Mutating a nanobody against a nuclear transport factor 2 family protein

Target, a nuclear transport factor 2 family protein from Sphingomonadaceae: MDMDKDEVAALVREVRYLRDRQDILDCINNYGRGLDRLDADLIRDAFHPDATDNHGPFLGGVDAFVPFAIDCEAAFLNTHHGITSHNCEIKGDTAHAESYVFWFVQMPDGEKIGAGGGRYIDKLERREGKWKVSLRRLLMDWTFQVPEDKWLGDEWSGVKGERDKTDPSYLRPMTIPPA

Starting nanobody: QVQLVESGGGLVQAGDSLRLSCAASGRTLSLALMAWFRQAPGKEREFVAAIFLVTGNTYYADSVRGRFTISKDNAKNTVNLRMNSLKSEDTAIYYCAAVDVLRIGIITSEDGYDYWGQGTQVTVSS

Here is the predicted structure of the unmutated complex.
């Protein structure tokens, strides 16, 4: 199939748009992973240094937000921040995103799972080829708690994850760990 | 479900040291953050210090930074406030406060805490 120069330029533009969409989503997913593995560098890397985060009880810059986020998340025995439905509008080097987050937390009492649904409303900027959050607002939509069964703690004989960066997901290359 | 009891208040002279303790009882496993506030006569309750119970990270009001130290004793479910170089303006009722992990609000605002003790009087004379 022969493509003229205008068709190639249009294809390149489409590929760049799709790459930007994926890079923005990766940024937001990596933030969630940073919370879930208490990975301060991963949390920080999701934001431009001058970013502002409005996170319910928190309003401030990245340097104050990152230790605050770690302090809050470390109180749970485990957490999952699942980024799901993602809406994004890109204009040049700026983007507006809405990302749904379903979060589940293992309560420190060892008896309950807390859960909720929220949305990250993000302004992102591409600087030096990298998309990062420049402004974030969390909207909390609903929460609940339920009793946790004891199967994982009592019956599961396989490998369990680790709370922090000792988790096997950090292995490079990926290997089958010894027993 | 959580009860907080302060102790250690009293009358001291300017420049002295004093140690306050806050004992937590009840359903304390879900507590994330404990703090001290104080209220001088005719004034609003103000933030003094806070500690995150898991990480041990601490926060201080500017007026007490370098003079007061908040710490925790995990074995006894207690949080302590060591107050050095006391001044007459430190005279107040000191209150212990706490909040559950899912209820964390603004660290320096009394609205960020759900459980409160009855308070202990600290009086610093010249």

Every structure and outcome described here was computed, and none was measured in an experiment. Residues are numbered sequentially along each chain, without an antibody numbering scheme.

The site spanned a target helix carrying F68, D71, C72, A74 and A75, neighboring strands bearing W103 and Q145, and loop residues including P57, F76, M107, P108 and D109. It was largely nonpolar, with the two aspartates offering polar partners. In the starting model, the nanobody's CDR2 lay against the helix, CDR3 reached across the helix, strands and loops, and CDR1 met the target's D109.

1. Y59F removed a hydroxyl in the nanobody's CDR2 that had hydrogen-bonded to the target's D71. Predicted affinity stayed about the same, and the starting sequence remained the best design so far. F59 only grazed D71, and the nanobody's I107 lost contact with the target's F68. The missing bond may have mattered little because T55 and N57 of CDR2 also bonded to that aspartate.

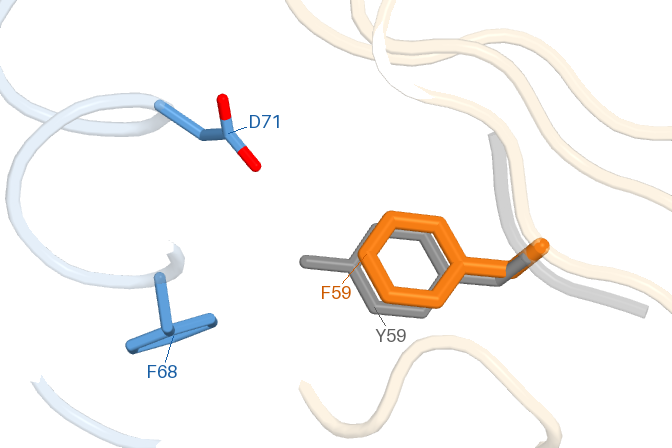
Y59F beside the target's F68 and D71, with the old side chain in gray, the new one in orange and target residues in blue. Dashes in these pictures mark polar contacts in a single prediction; the text counts only contacts that most of the models share.

2. V54L lengthened a CDR2 side chain that rested on the target's A74 and A75. The mutant came out far behind in the prediction and was dropped. It could not be placed reliably on the target. Alanines let a partner approach a helix closely, so there may have been no room for leucine's extra reach.

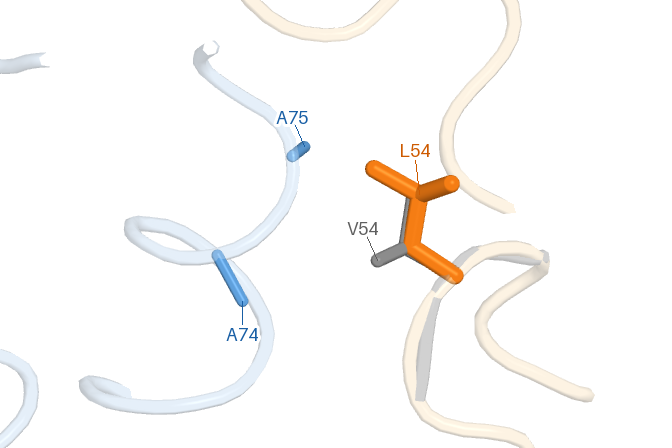
V54L with the target's A74 and A75.

3. F52Y/G105L added a hydroxyl to the CDR2 ring lying on the target's D71 and C72, and put a side chain on a CDR3 glycine at the fringe of the target's P57. Predicted affinity fell sharply, and the pair was discarded. No dependable binding pose emerged. Either mutation could have crowded the interface, and this mutant could not separate them.

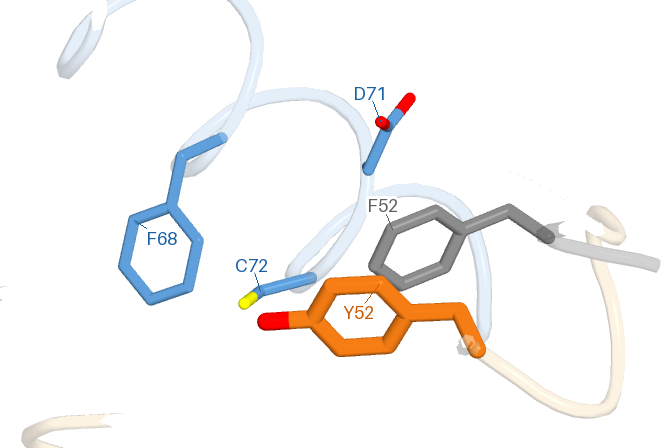
F52Y with the target's F68, D71 and C72.

4. V101A trimmed a CDR3 residue that contacted the target's A75, F76, M107 and P108. This mutant came out ahead in the prediction and became the best design so far. A101 kept only F76 and P108, while the nanobody's V54 lost its contact with A75. The contacts alone did not explain the gain, though a smaller side chain may have let the loop settle more comfortably.

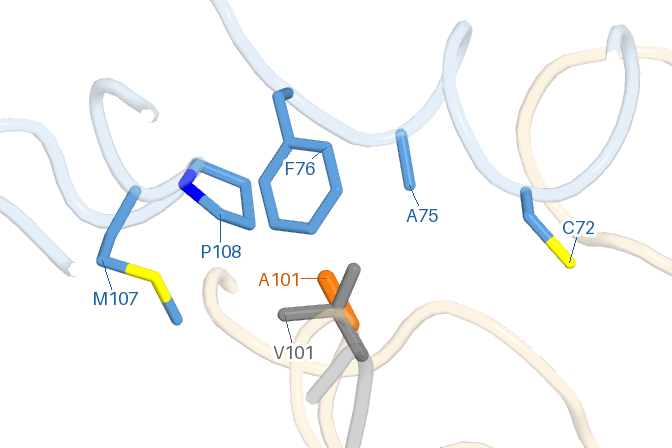
V101A among the target's C72, A75, F76, M107 and P108.

5. F52E replaced the CDR2 ring on the target's D71 and C72 with an acidic side chain. Predicted affinity dropped steeply, so F52 stayed. The modelled binding position was uncertain. Glutamate gave up a broad nonpolar face and would have brought negative charge close to D71, both plausible costs.

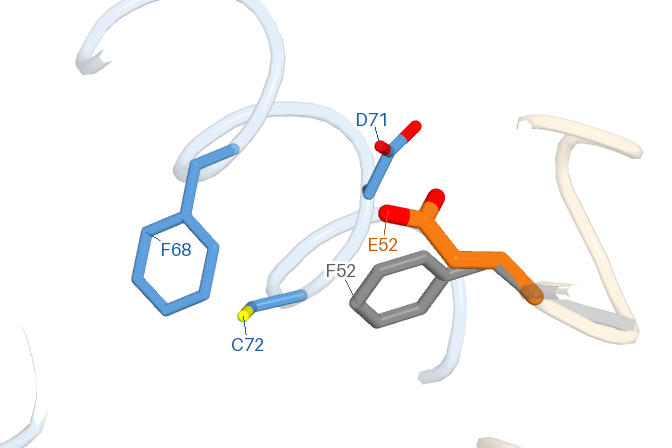
F52E laid onto the earlier design's pose, with the target's F68, D71 and C72.

6. R27P/F52N removed a CDR1 arginine near the like charge of the target's K112, and exchanged the ring on D71 and C72 for a small amide. The pair finished far behind in the prediction and was not kept. With no trustworthy pose, the cause remained open. Any relief from charge repulsion may have been outweighed by losing the ring or by proline's constraint on the backbone.

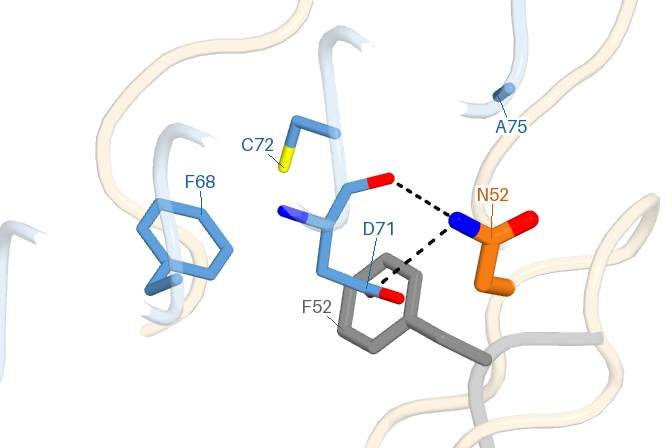
F52N with the target's F68, D71, C72 and A75.

7. N57S/L102F shortened a CDR2 residue that leaned on and hydrogen-bonded to the target's D71, and enlarged a CDR3 residue then touching the target's F76, W103, V105, M107 and Q145. Predicted affinity rose, and both mutations joined V101A in the best design so far. S57 kept the hydrogen bond without the packing. F102 retained the leucine's partners and also reached G114 and T143. A flat ring plausibly covered this mostly nonpolar strand surface more fully, although neither mutation was tested alone.

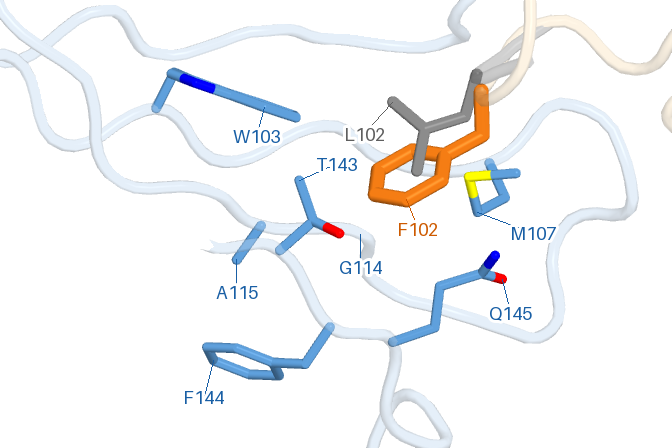
L102F against the target's W103, M107, G114, A115, T143, F144 and Q145.

8. L29S put a small polar residue in place of the CDR1 leucine resting on the target's D109. The mutant came out level in the prediction, and L29 was retained. Serine still lay against D109, suggesting that this contact did not depend on a large hydrophobic side chain.

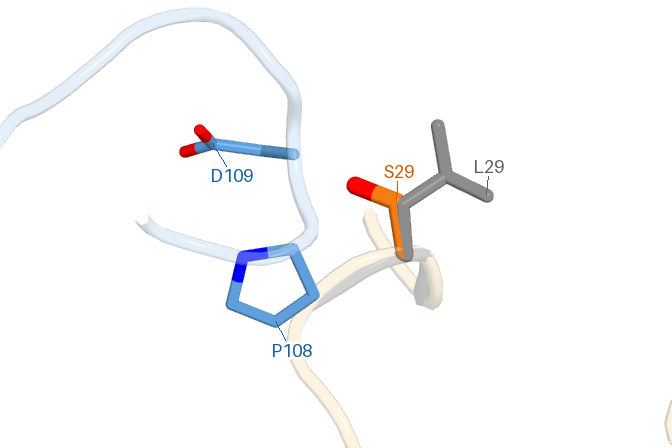
L29S near the target's P108 and D109.

9. S57Y/Y59A changed two CDR2 residues that hydrogen-bonded to the target's D71, enlarging one and shrinking the other. A large fall in predicted affinity followed, and neither was carried forward. The complex could not be modelled with confidence. Alanine cannot make a side-chain hydrogen bond, and tyrosine holds its hydroxyl much farther out than serine, so both bonds may have been lost together.

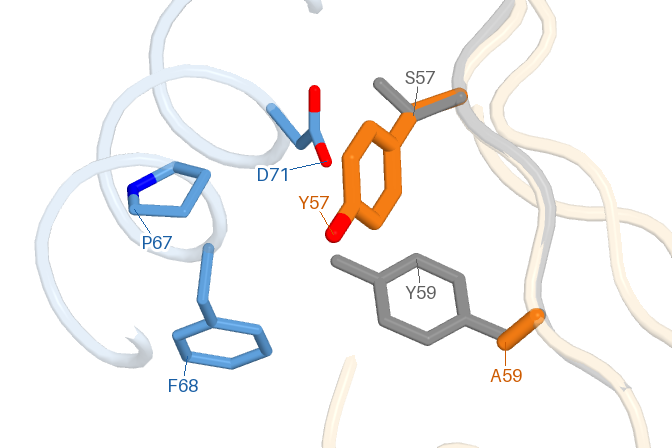
S57Y/Y59A laid onto the earlier design's pose, with the target's P67, F68 and D71.

10. S30Y/F52L enlarged a CDR1 serine that just brushed the target's P108 and swapped the CDR2 ring on D71 and C72 for leucine. The prediction put this mutant far behind, and it was set aside. Its placement on the target was unreliable. Leucine may have been a poor substitute for a flat ring, or tyrosine too bulky beside the target's loop.

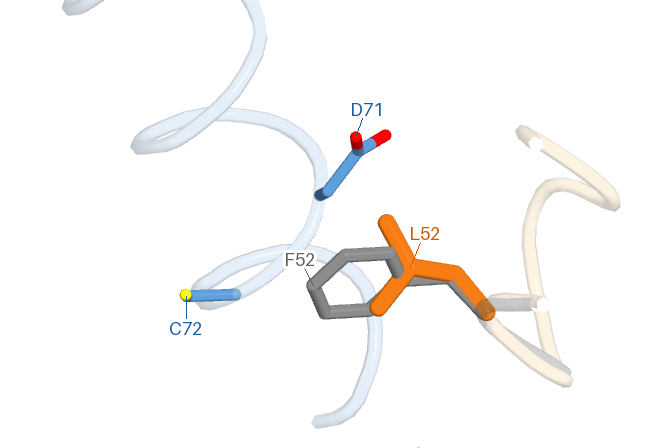
F52L laid onto the earlier design's pose, with the target's D71 and C72.

11. S30N gave the same CDR1 position, at the edge of the target's P108, an amide side chain. Predicted affinity rose, and the mutation was added to the best design so far. N30 packed against the target's M107 and D109 and hydrogen-bonded to both the side chain and the backbone of D109. Asparagine can donate and accept hydrogen bonds, and it apparently had the reach that serine lacked.

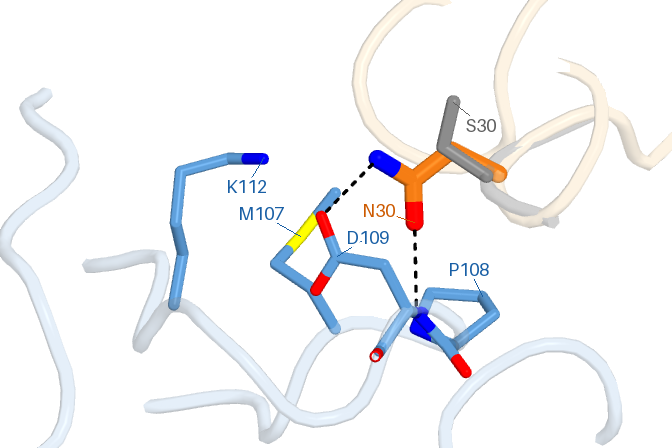
S30N with the target's M107, P108, D109 and K112.

12. I104V removed one carbon from a CDR3 residue sitting on the target's C72. Predicted affinity was essentially unchanged, so I104 stayed. Valine preserved the contact, which suggested that either branched nonpolar side chain could cover the cysteine.

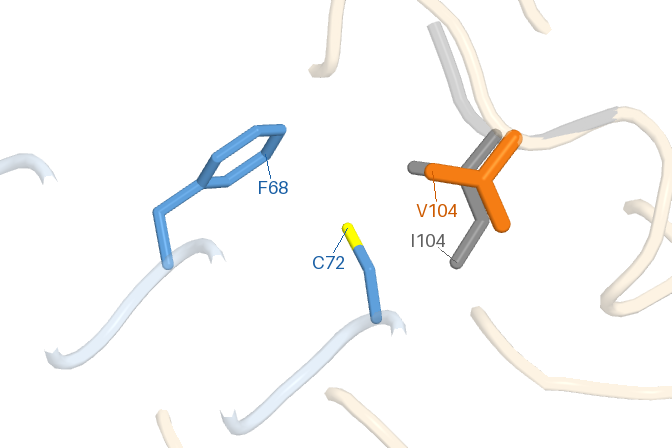
I104V with the target's F68 and C72.

13. S57F/G105S replaced a CDR2 hydrogen-bond partner of the target's D71 with a ring, and altered the CDR3 glycine skimming the target's P57. This mutant came out far behind in the prediction and was abandoned. No convincing pose was found. Phenylalanine could not keep the bond and may have crowded the helix, while serine may have restricted a backbone shape that glycine allowed.

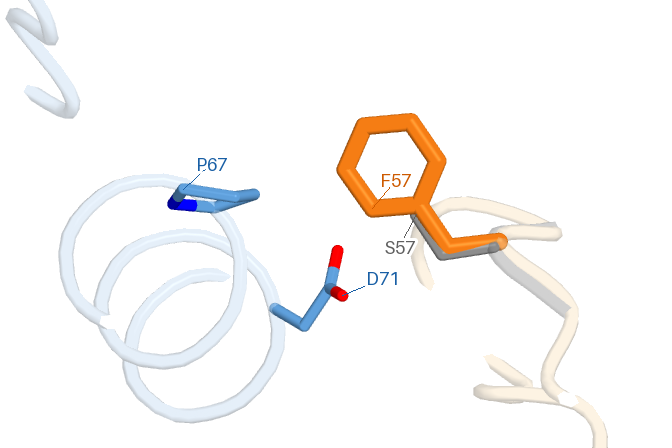
S57F laid onto the earlier design's pose, with the target's P67 and D71.

14. F52W enlarged the CDR2 ring, which by then touched the target's F68 as well as D71 and C72. Predicted affinity fell a long way, and phenylalanine was kept. The model gave no reliable binding arrangement. Tryptophan's double ring was probably too large for this spot, so aromatic character alone seemed insufficient.

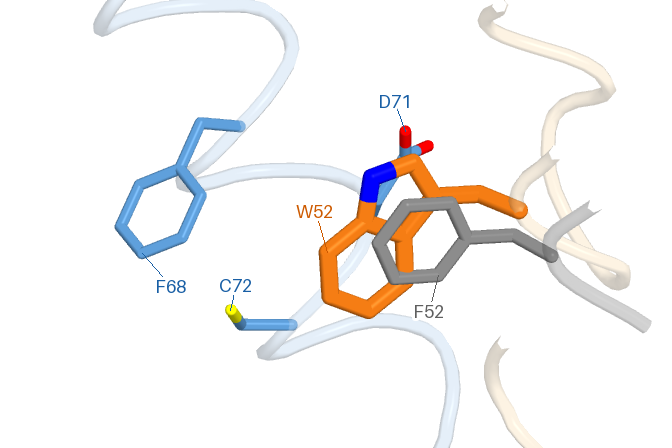
F52W with the target's F68, D71 and C72.

15. F52Y, this time alone, added a hydroxyl to the ring lying on the target's F68, D71 and C72. It ended far behind in the prediction and was not adopted. Y52 held on to D71 only, and the nanobody's I107 also lost F68. The hydroxyl likely displaced the ring from a snug nonpolar seat, an effect that could have been enough to account for the earlier F52Y/G105L result.

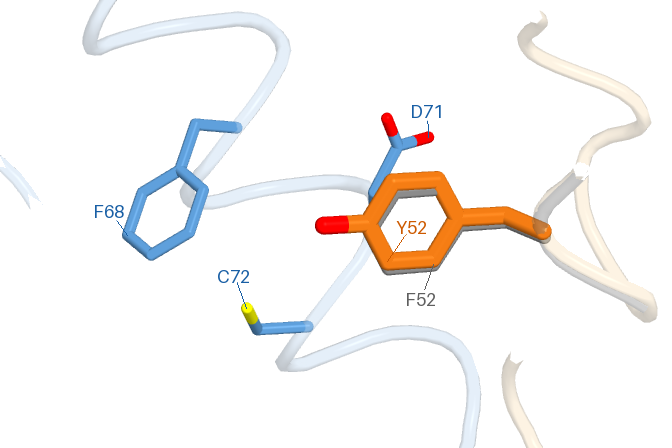
F52Y with the target's F68, D71 and C72.

16. A101L/G105W enlarged two CDR3 residues, the alanine on the target's F76 and P108 and the glycine bordering the target's P57. Predicted affinity fell heavily, leaving the best design so far unchanged. L101 added a contact with A75, while W105 only brushed the target's P57 and F58. The contacts did not explain the loss. Extra bulk at 101 would fit the earlier preference for alanine over valine, but replacing the glycine could equally have been responsible.

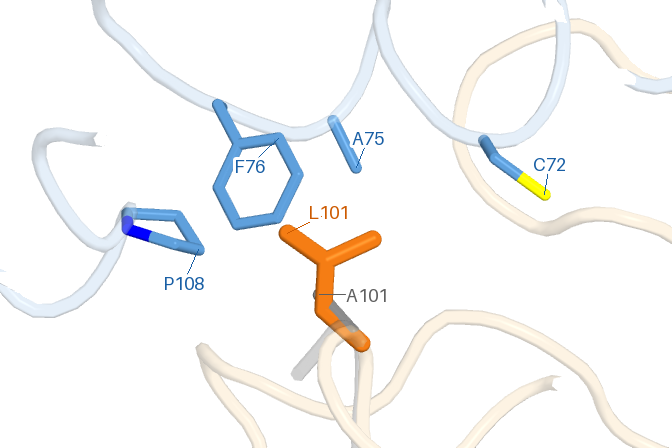
A101L with the target's C72, A75, F76 and P108.

The best design overall carried S30N/N57S/V101A/L102F. It came out far ahead of the starting nanobody in the prediction, with a confidently modelled interface.

Final nanobody: QVQLVESGGGLVQAGDSLRLSCAASGRTLNLALMAWFRQAPGKEREFVAAIFLVTGSTYYADSVRGRFTISKDNAKNTVNLRMNSLKSEDTAIYYCAAVDAFRIGIITSEDGYDYWGQGTQVTVSS

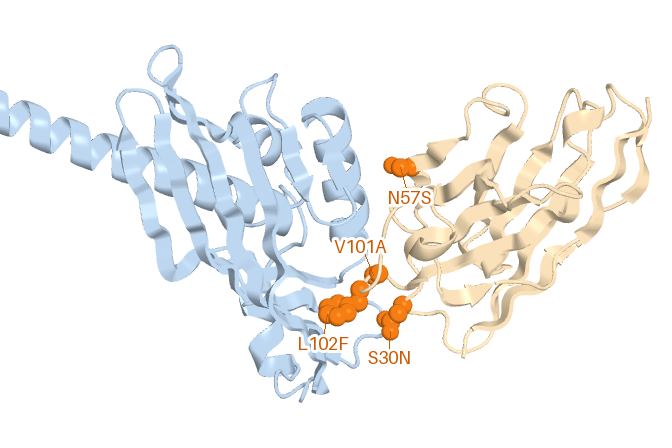
The final complex, with the target in pale blue, the nanobody in pale orange and side chains that differ from the start as orange spheres.

Against the target's helix, the predictions favored phenylalanine at nanobody position 52, covering F68, D71 and C72, and a compact valine at 54 beside A74 and A75. The target's D71 drew hydrogen bonds from the nanobody's T55, S57 and Y59, although the last hydroxyl was dispensable. In CDR3, they favored a small alanine at 101 against the target's F76 and P108. Phenylalanine at 102 spread over the target's W103, V105, M107, G114, T143 and Q145, but its benefit was seen only together with N57S. Isoleucine or valine served at 104, and I106 and I107 covered the target's P57 and F68. In CDR1, asparagine at 30 was favored as a hydrogen-bond partner for the target's D109, while 29 accepted leucine or serine.

The predictions argued most clearly against replacing the nanobody's F52, where tyrosine, tryptophan and glutamate each did badly alone, and against leucine at 54. Rings at 57, leucine at 101 and replacements for G105 also warranted caution, though each appeared only alongside another mutation.